# Mutating a nanobody against a DUF493 domain protein

The target is a DUF493 domain-containing protein from Thermodesulfobacteriota.

Target sequence: MEKIPMQNNSCKPKIDYPCVWQYTVIGMDRQAVRAAVLEHVGDVEISLSDSMVSSGGRYISMKLELTVYSDYQRLRLYEVLAGHPDIKVVL

Starting nanobody: EVQLVESGGGLVQPGGSLTLSCAASGFTVSLAPMAWYRQAPGKKRELVAFILDDGDTGYMDSVKGRFTISRDNAKNSVYLQMNSLRAEDTAVYYCAAYVGATFRLSWGQGTLVTVSS

Modelled complex:
Amino acid sequence: MEKIPMQNNSCKPKIDYPCVWQYTVIGMDRQAVRAAVLEHVGDVEISLSDSMVSSGGRYISMKLELTVYSDYQRLRLYEVLAGHPDIKVVL
Amino acid sequence: EVQLVESGGGLVQPGGSLTLSCAASGFTVSLAPMAWYRQAPGKKRELVAFILDDGDTGYMDSVKGRFTISRDNAKNSVYLQMNSLRAEDTAVYYCAAYVGATFRLSWGQGTLVTVSS
Repeated sequence: MEKIPMQNNSCKPKIDYPCVWQYTVIGMDRQAVRAAVLEHVGDVEISLSDSMVSSGGRYISMKLELTVYSDYQRLRLYEVLAGHPDIKVVL
Repeated sequence: EVQLVESGGGLVQPGGSLTLSCAASGFTVSLAPMAWYRQAPGKKRELVAFILDDGDTGYMDSVKGRFTISRDNAKNSVYLQMNSLRAEDTAVYYCAAYVGATFRLSWGQGTLVTVSS
């Protein structure tokens, strides 16, 4: 099997599941961001709190923490949140 | 491929200043949200500052007024100016970029900042 060059991510430690993972979710409307997060986490126990207001005042960020159990779950949540119309970026 | 290289870390006394640099390749920094994170020993990685593709910025409360994130599009680089440094700012600082095609952050290797007497 040929070795494929990996990005900076190949240097990251192996993730031992389950673990608490932190997302920073950025959008323009706090309530819309909150609703988008809640839509995609279902009844999973989460911590969702305000984080930052952008210097221009256009964006807010929320910190989302939850226990994740697999690479699939962790990465899928990035995809679904980043694709949401009320979410500018997930960090 | 996307690469991020941090530099500018070092040892500094409390009250001192440092400028961290993040040189990017494989994408245009003006088109991607960029961020600085830090991780102190035994602590979770935390978001310090972000700069969005439209130029708007955000900062964690404890660094507001002391740190400034900025972008130099001609050098394809992002900076973190750190002033009035405190012992609690001691950490490895990482540059990160959200490159939309991958739906995930790309990270640098980090640069160590030590604030100590």

The site centres on target strands bearing I26, M52, Y59, V89 and L91, a largely hydrophobic surface with K88 alongside. It also includes a polar loop, S54 to R58, and a helix carrying Y78 and A82. Residues are numbered sequentially along each chain, without an antibody numbering scheme.

All structures and changes in binding below are computational predictions, and none has been checked by measurement.

## Trial 1

What does F50D, in the binder's CDR2, do to the starting design?

Prediction: The effect is strongly negative. Binder F50 lies against target I26, M52, S54 and L91, whereas the aspartate variant cannot be placed reliably on the target. Replacing a ring with a charge probably leaves a gap and strands a carboxylate among nonpolar groups. F50 stays.

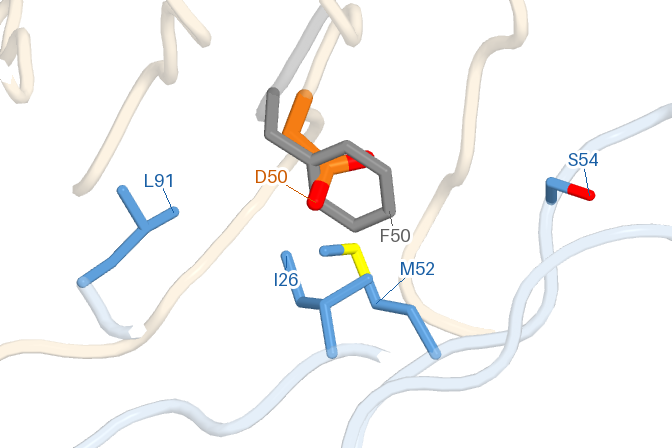
F50D beside target I26, M52, S54 and L91, with the old side chain gray, the new one orange and target residues blue. In every panel, a dashed line is a polar contact in that particular model; the text counts only contacts that most of the models share.

## Trial 2

How does L105Q, in CDR3, fare?

Prediction: Binding is about the same. Binder L105 rests on target L91, while glutamine only grazes target W21. Binder Y98 moves from target V89 to L91, which may compensate. The mutation is not kept.

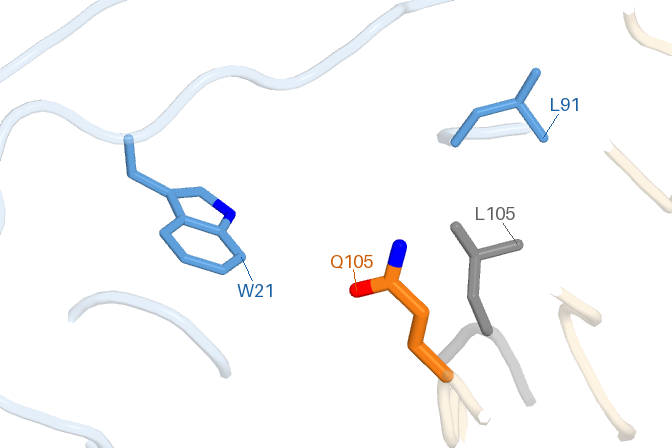
L105Q with target W21 and L91.

## Trial 3

What follows from D54I+G58D, both in CDR2?

Prediction: The pair binds more weakly and is dropped. Binder I54 still touches target Y59, but loses aspartate's hydrogen bond to it and the salt bridge to target R58. Binder D58 makes only glancing contact, and the nanobody shifts. Either mutation could be responsible.

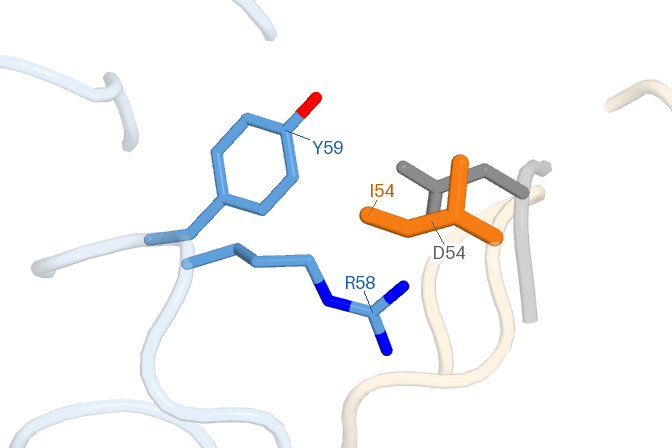
D54I with target R58 and Y59.

## Trial 4

What happens with F50V?

Prediction: The effect is negative. Valine is hydrophobic but short, and scarcely reaches target I26, M52 and L91. Together with F50D, this suggests that the position needs bulk as well as nonpolar character. Phenylalanine remains.

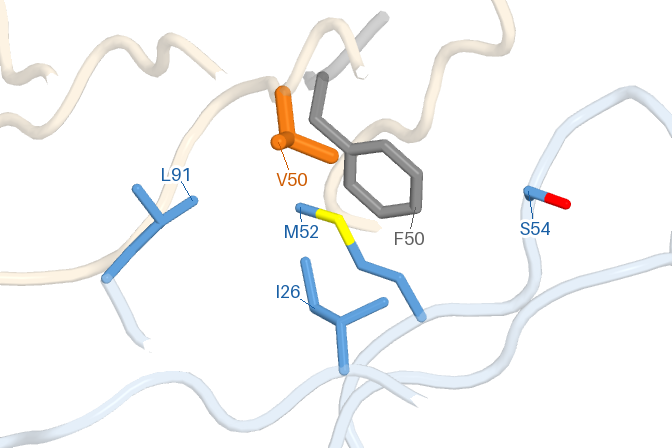
F50V with target I26, M52, S54 and L91.

## Trial 5

What does G58D do alone?

Prediction: Binding weakens, so glycine stays. Binder G58 skims target residues M52 to S55. Aspartate gains no firm contact, the nanobody moves, and binder D56 loses its hydrogen bond to the target S55 backbone. Size or charge may be the cause. This mutation could account for trial 3, leaving the effect of D54I unresolved.

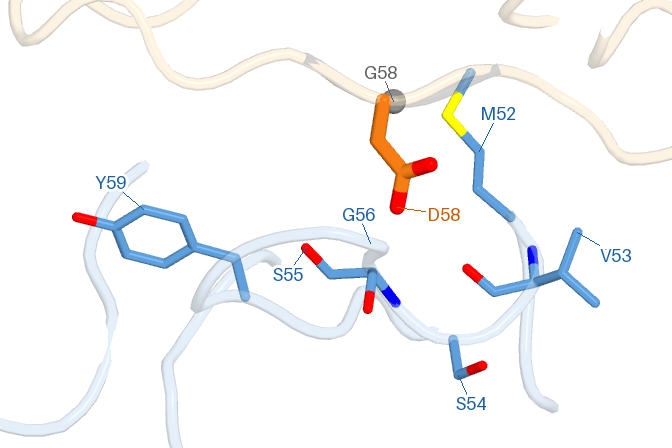
G58D with target M52 to G56 and Y59.

## Trial 6

How does the CDR2 pair L52F+T57Q compare with the best design so far?

Prediction: It binds more weakly and is set aside. Binder F52 keeps leucine's contacts with target I26 and Y59 and adds K88 and V89, but binder D53 loses its salt bridge to target K88. Binder Q57 retains the backbone bonds to target S55 without threonine's side-chain hydrogen bond. Either polar loss could matter.

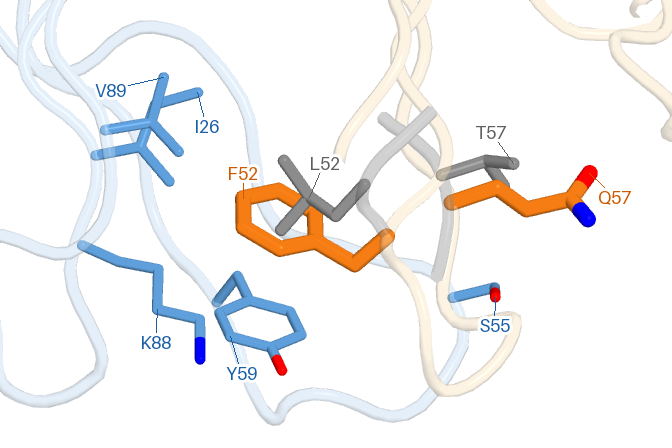
L52F+T57Q with target I26, S55, Y59, K88 and V89.

## Trial 7

What is the effect of T57S?

Prediction: It is roughly neutral. Serine keeps the hydroxyl, and both backbone and side-chain hydrogen bonds to target S55 persist. Threonine's methyl group therefore seems to contribute little. The design retains T57.

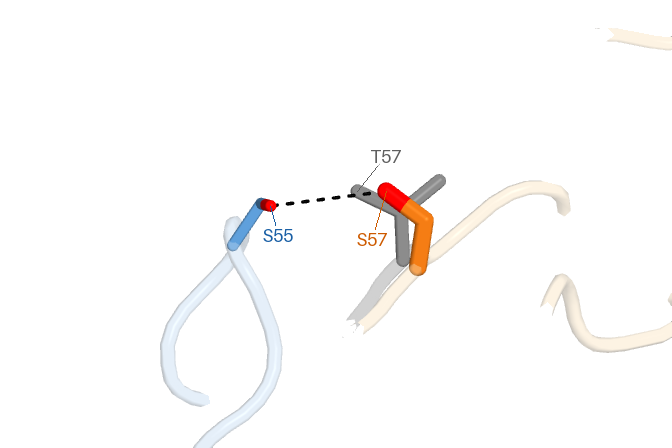
T57S with target S55.

## Trial 8

How does the design respond to G58I?

Prediction: It binds more weakly. Isoleucine reaches target I26 and S54, but the nanobody shifts, separating binder P33 from target V89, binder L47 from target T24, and binder F50 from target M52. A bulky residue here apparently acts as a wedge. G58 stays.

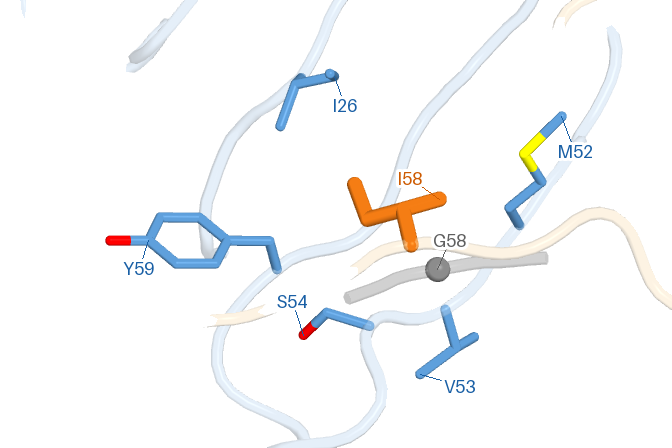
G58I with target I26, M52, V53, S54 and Y59.

## Trial 9

What does F103R, in CDR3, do?

Prediction: The variant binds more tightly and becomes the best design so far. Binder F103 leans on E79 of the target helix, while arginine only brushes target Y78, E79 and G83. Elsewhere, binder Y37 gains a hydrogen bond to the target L91 backbone. A positive charge may suit the nearby glutamate, but no salt bridge appears, so the contacts do not fully explain the gain.

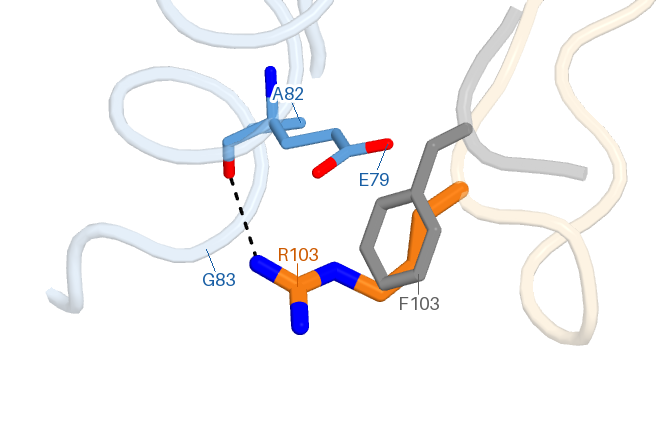
F103R with target E79, A82 and G83.

## Trial 10

With R103 in place, what comes of G58A?

Prediction: Binding is essentially unchanged. Alanine settles against target M52 and S54, while binder D54 loses its close fit with target Y59. There seems to be room for a methyl group, though not for aspartate or isoleucine. Glycine is retained.

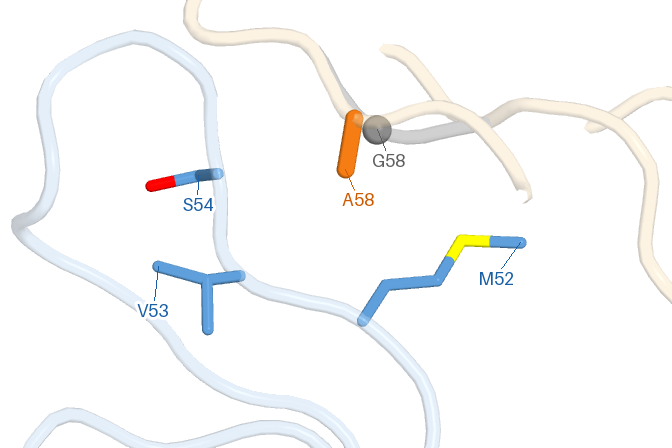
G58A with target M52, V53 and S54.

## Trial 11

How does L52M, in CDR2, fare?

Prediction: There is no clear change, and leucine stays. In this design binder L52 contacts target Y59, and flexible methionine extends to target I26 and V89 too. That gain may be offset as binder F50 leaves target L91 and binder D53 loses its salt bridge to target K88.

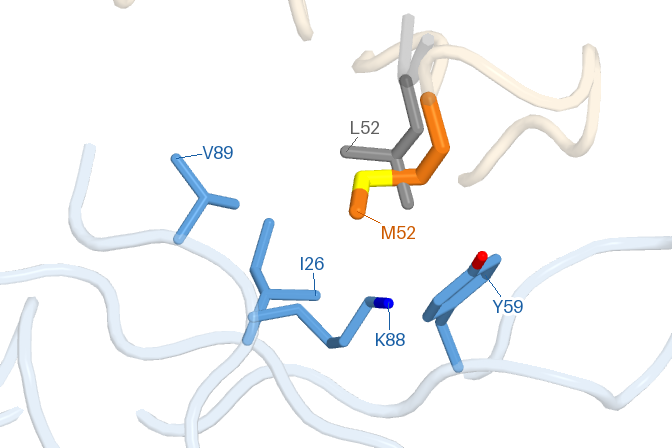
L52M with target I26, Y59, K88 and V89.

## Trial 12

What follows from Y59G+Y98T, in the binder's CDR2 and CDR3?

Prediction: The net effect is neutral, and neither is kept. Binder Y59 hardly meets the target, so glycine has little contact to lose. Binder T98 gives up tyrosine's contacts with target Y78 and A82 but holds V89, while binder R103 picks up target A82. Neither ring appears essential.

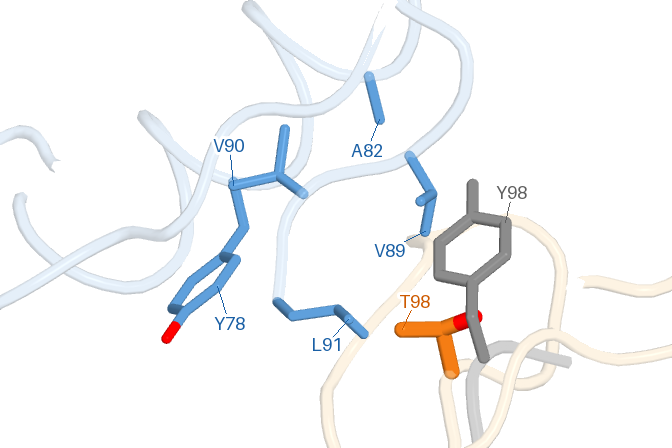
Y98T with target Y78, A82, V89, V90 and L91.

## Trial 13

What happens with P33V+L52M, in CDR1 and CDR2?

Prediction: The effect is positive, and both mutations are carried forward. Binder V33 sits on target V89 as proline does, and binder M52 spans target I26, Y59 and V89. The nanobody shifts, with new hydrogen bonds from binder Y37 to target T24 and from binder D56 to the target R58 backbone. Since L52M alone is neutral, P33V seems to supply the gain, by itself or with methionine, perhaps by relaxing proline's backbone constraint.

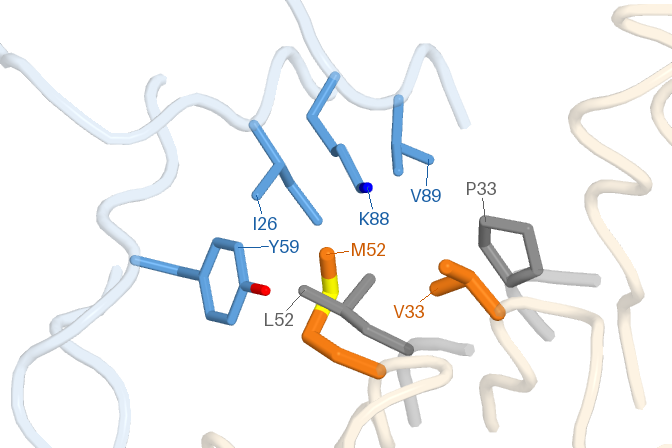
P33V+L52M with target I26, Y59, K88 and V89.

## Trial 14

How does D56Y+Y98F, in CDR2 and CDR3, compare with the best design so far?

Prediction: It binds more weakly and is dropped. Binder D56 hydrogen-bonds to target S54 and the backbone of S55, G56 and R58, and forms a salt bridge with that arginine. Tyrosine still covers the loop, but trades this network for a hydrogen bond to target R58. Binder F98 keeps target V89 and exchanges V90 for Y78 and A82. The lost network is the likelier cause, although neither mutation is tried alone.

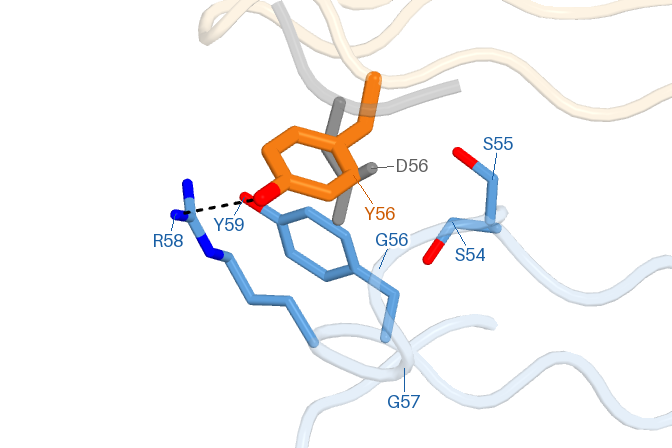
D56Y with target S54 to Y59.

## Trial 15

What is the effect of Y98L?

Prediction: Binding stays about level. Leucine holds target V89 and swaps V90 for L91. Like threonine in trial 12, it suggests that contact with this strand needs no aromatic ring. Binder Y98 remains.

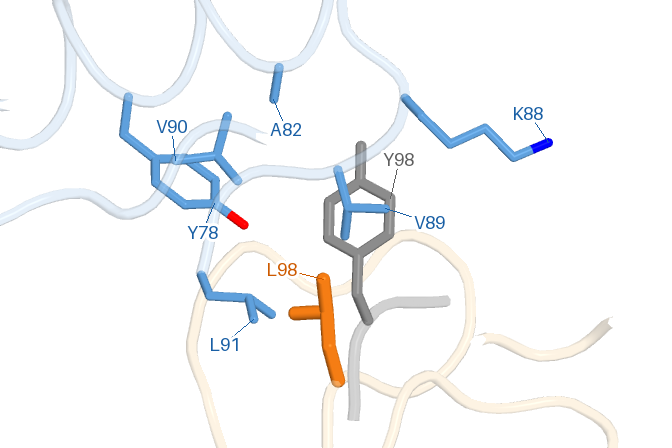
Y98L with target Y78, A82 and K88 to L91.

## Trial 16

What does G100L, in CDR3, do?

Prediction: The nanobody binds more tightly, and the mutation is kept. Binder G100 has no lasting contact with the target, whereas leucine lies against target K88. Lysine's long hydrocarbon stem can support nonpolar packing, which probably outweighs the loss of contact between binder M52 and target V89, and between binder W107 and target Q7.

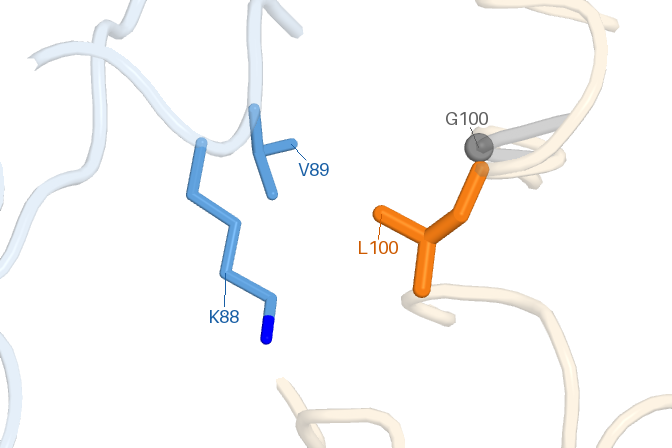
G100L with target K88 and V89.

## Trial 17

What comes of M52W in the binder's CDR2?

Prediction: Binding is much weaker, so methionine stays. Tryptophan retains target I26, Y59 and K88 and adds V89, but the nanobody is displaced. Binder D53 loses its salt bridge to target K88, and binder D54 and D56 lose their packing with target Y59 and S54, respectively. The large ring probably crowds its neighbours, as phenylalanine may in trial 6.

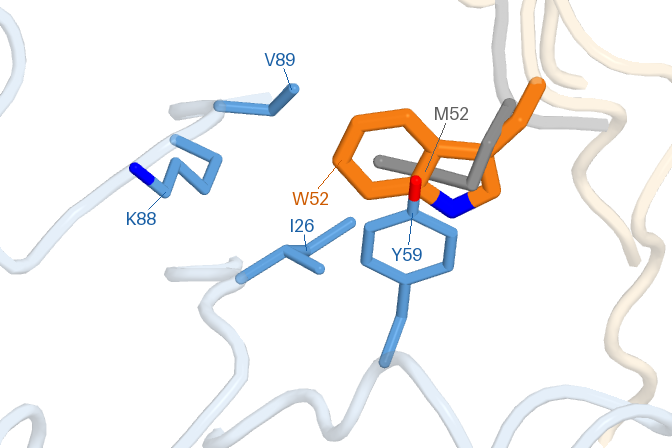
M52W with target I26, Y59, K88 and V89.

## What this target wants from a binder

The best design overall carries P33V+L52M+G100L+F103R and is predicted to bind much more tightly than the starting nanobody.

Final sequence: EVQLVESGGGLVQPGGSLTLSCAASGFTVSLAVMAWYRQAPGKKRELVAFIMDDGDTGYMDSVKGRFTISRDNAKNSVYLQMNSLRAEDTAVYYCAAYVLATRRLSWGQGTLVTVSS

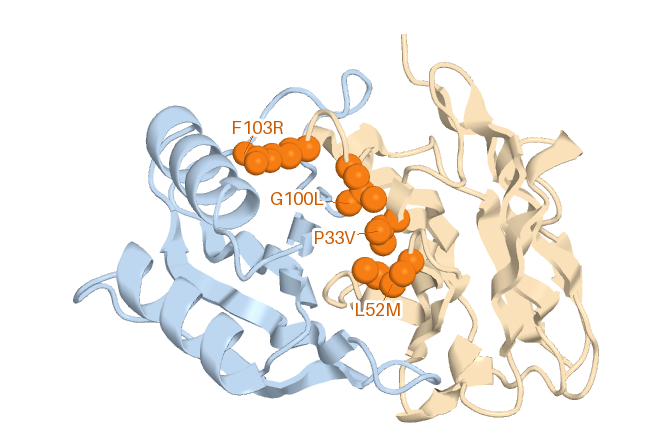
The final complex, with the target pale blue, the binder pale orange and side chains that differ from the start as orange spheres.

On the target strands, the predictions favor nonpolar side chains of matching size: phenylalanine at binder position 50, valine at 33 paired with methionine at 52, and leucine at 100 against target K88.

Around that core, they favor keeping the polar network of CDR2. Binder D53 pairs with target K88, binder D54 and D56 engage target R58 and its surroundings, and threonine or serine at binder position 57 bonds to target S55. Beside the target helix, arginine is preferred to phenylalanine at binder position 103, while positions 98 and 105 tolerate some variation.

In the binder, the predictions argue against a small or charged residue at 50, a large aromatic at 52, anything bigger than alanine at 58 and, less certainly, replacing D56. Added contact tends not to help when it pushes the existing interface out of place.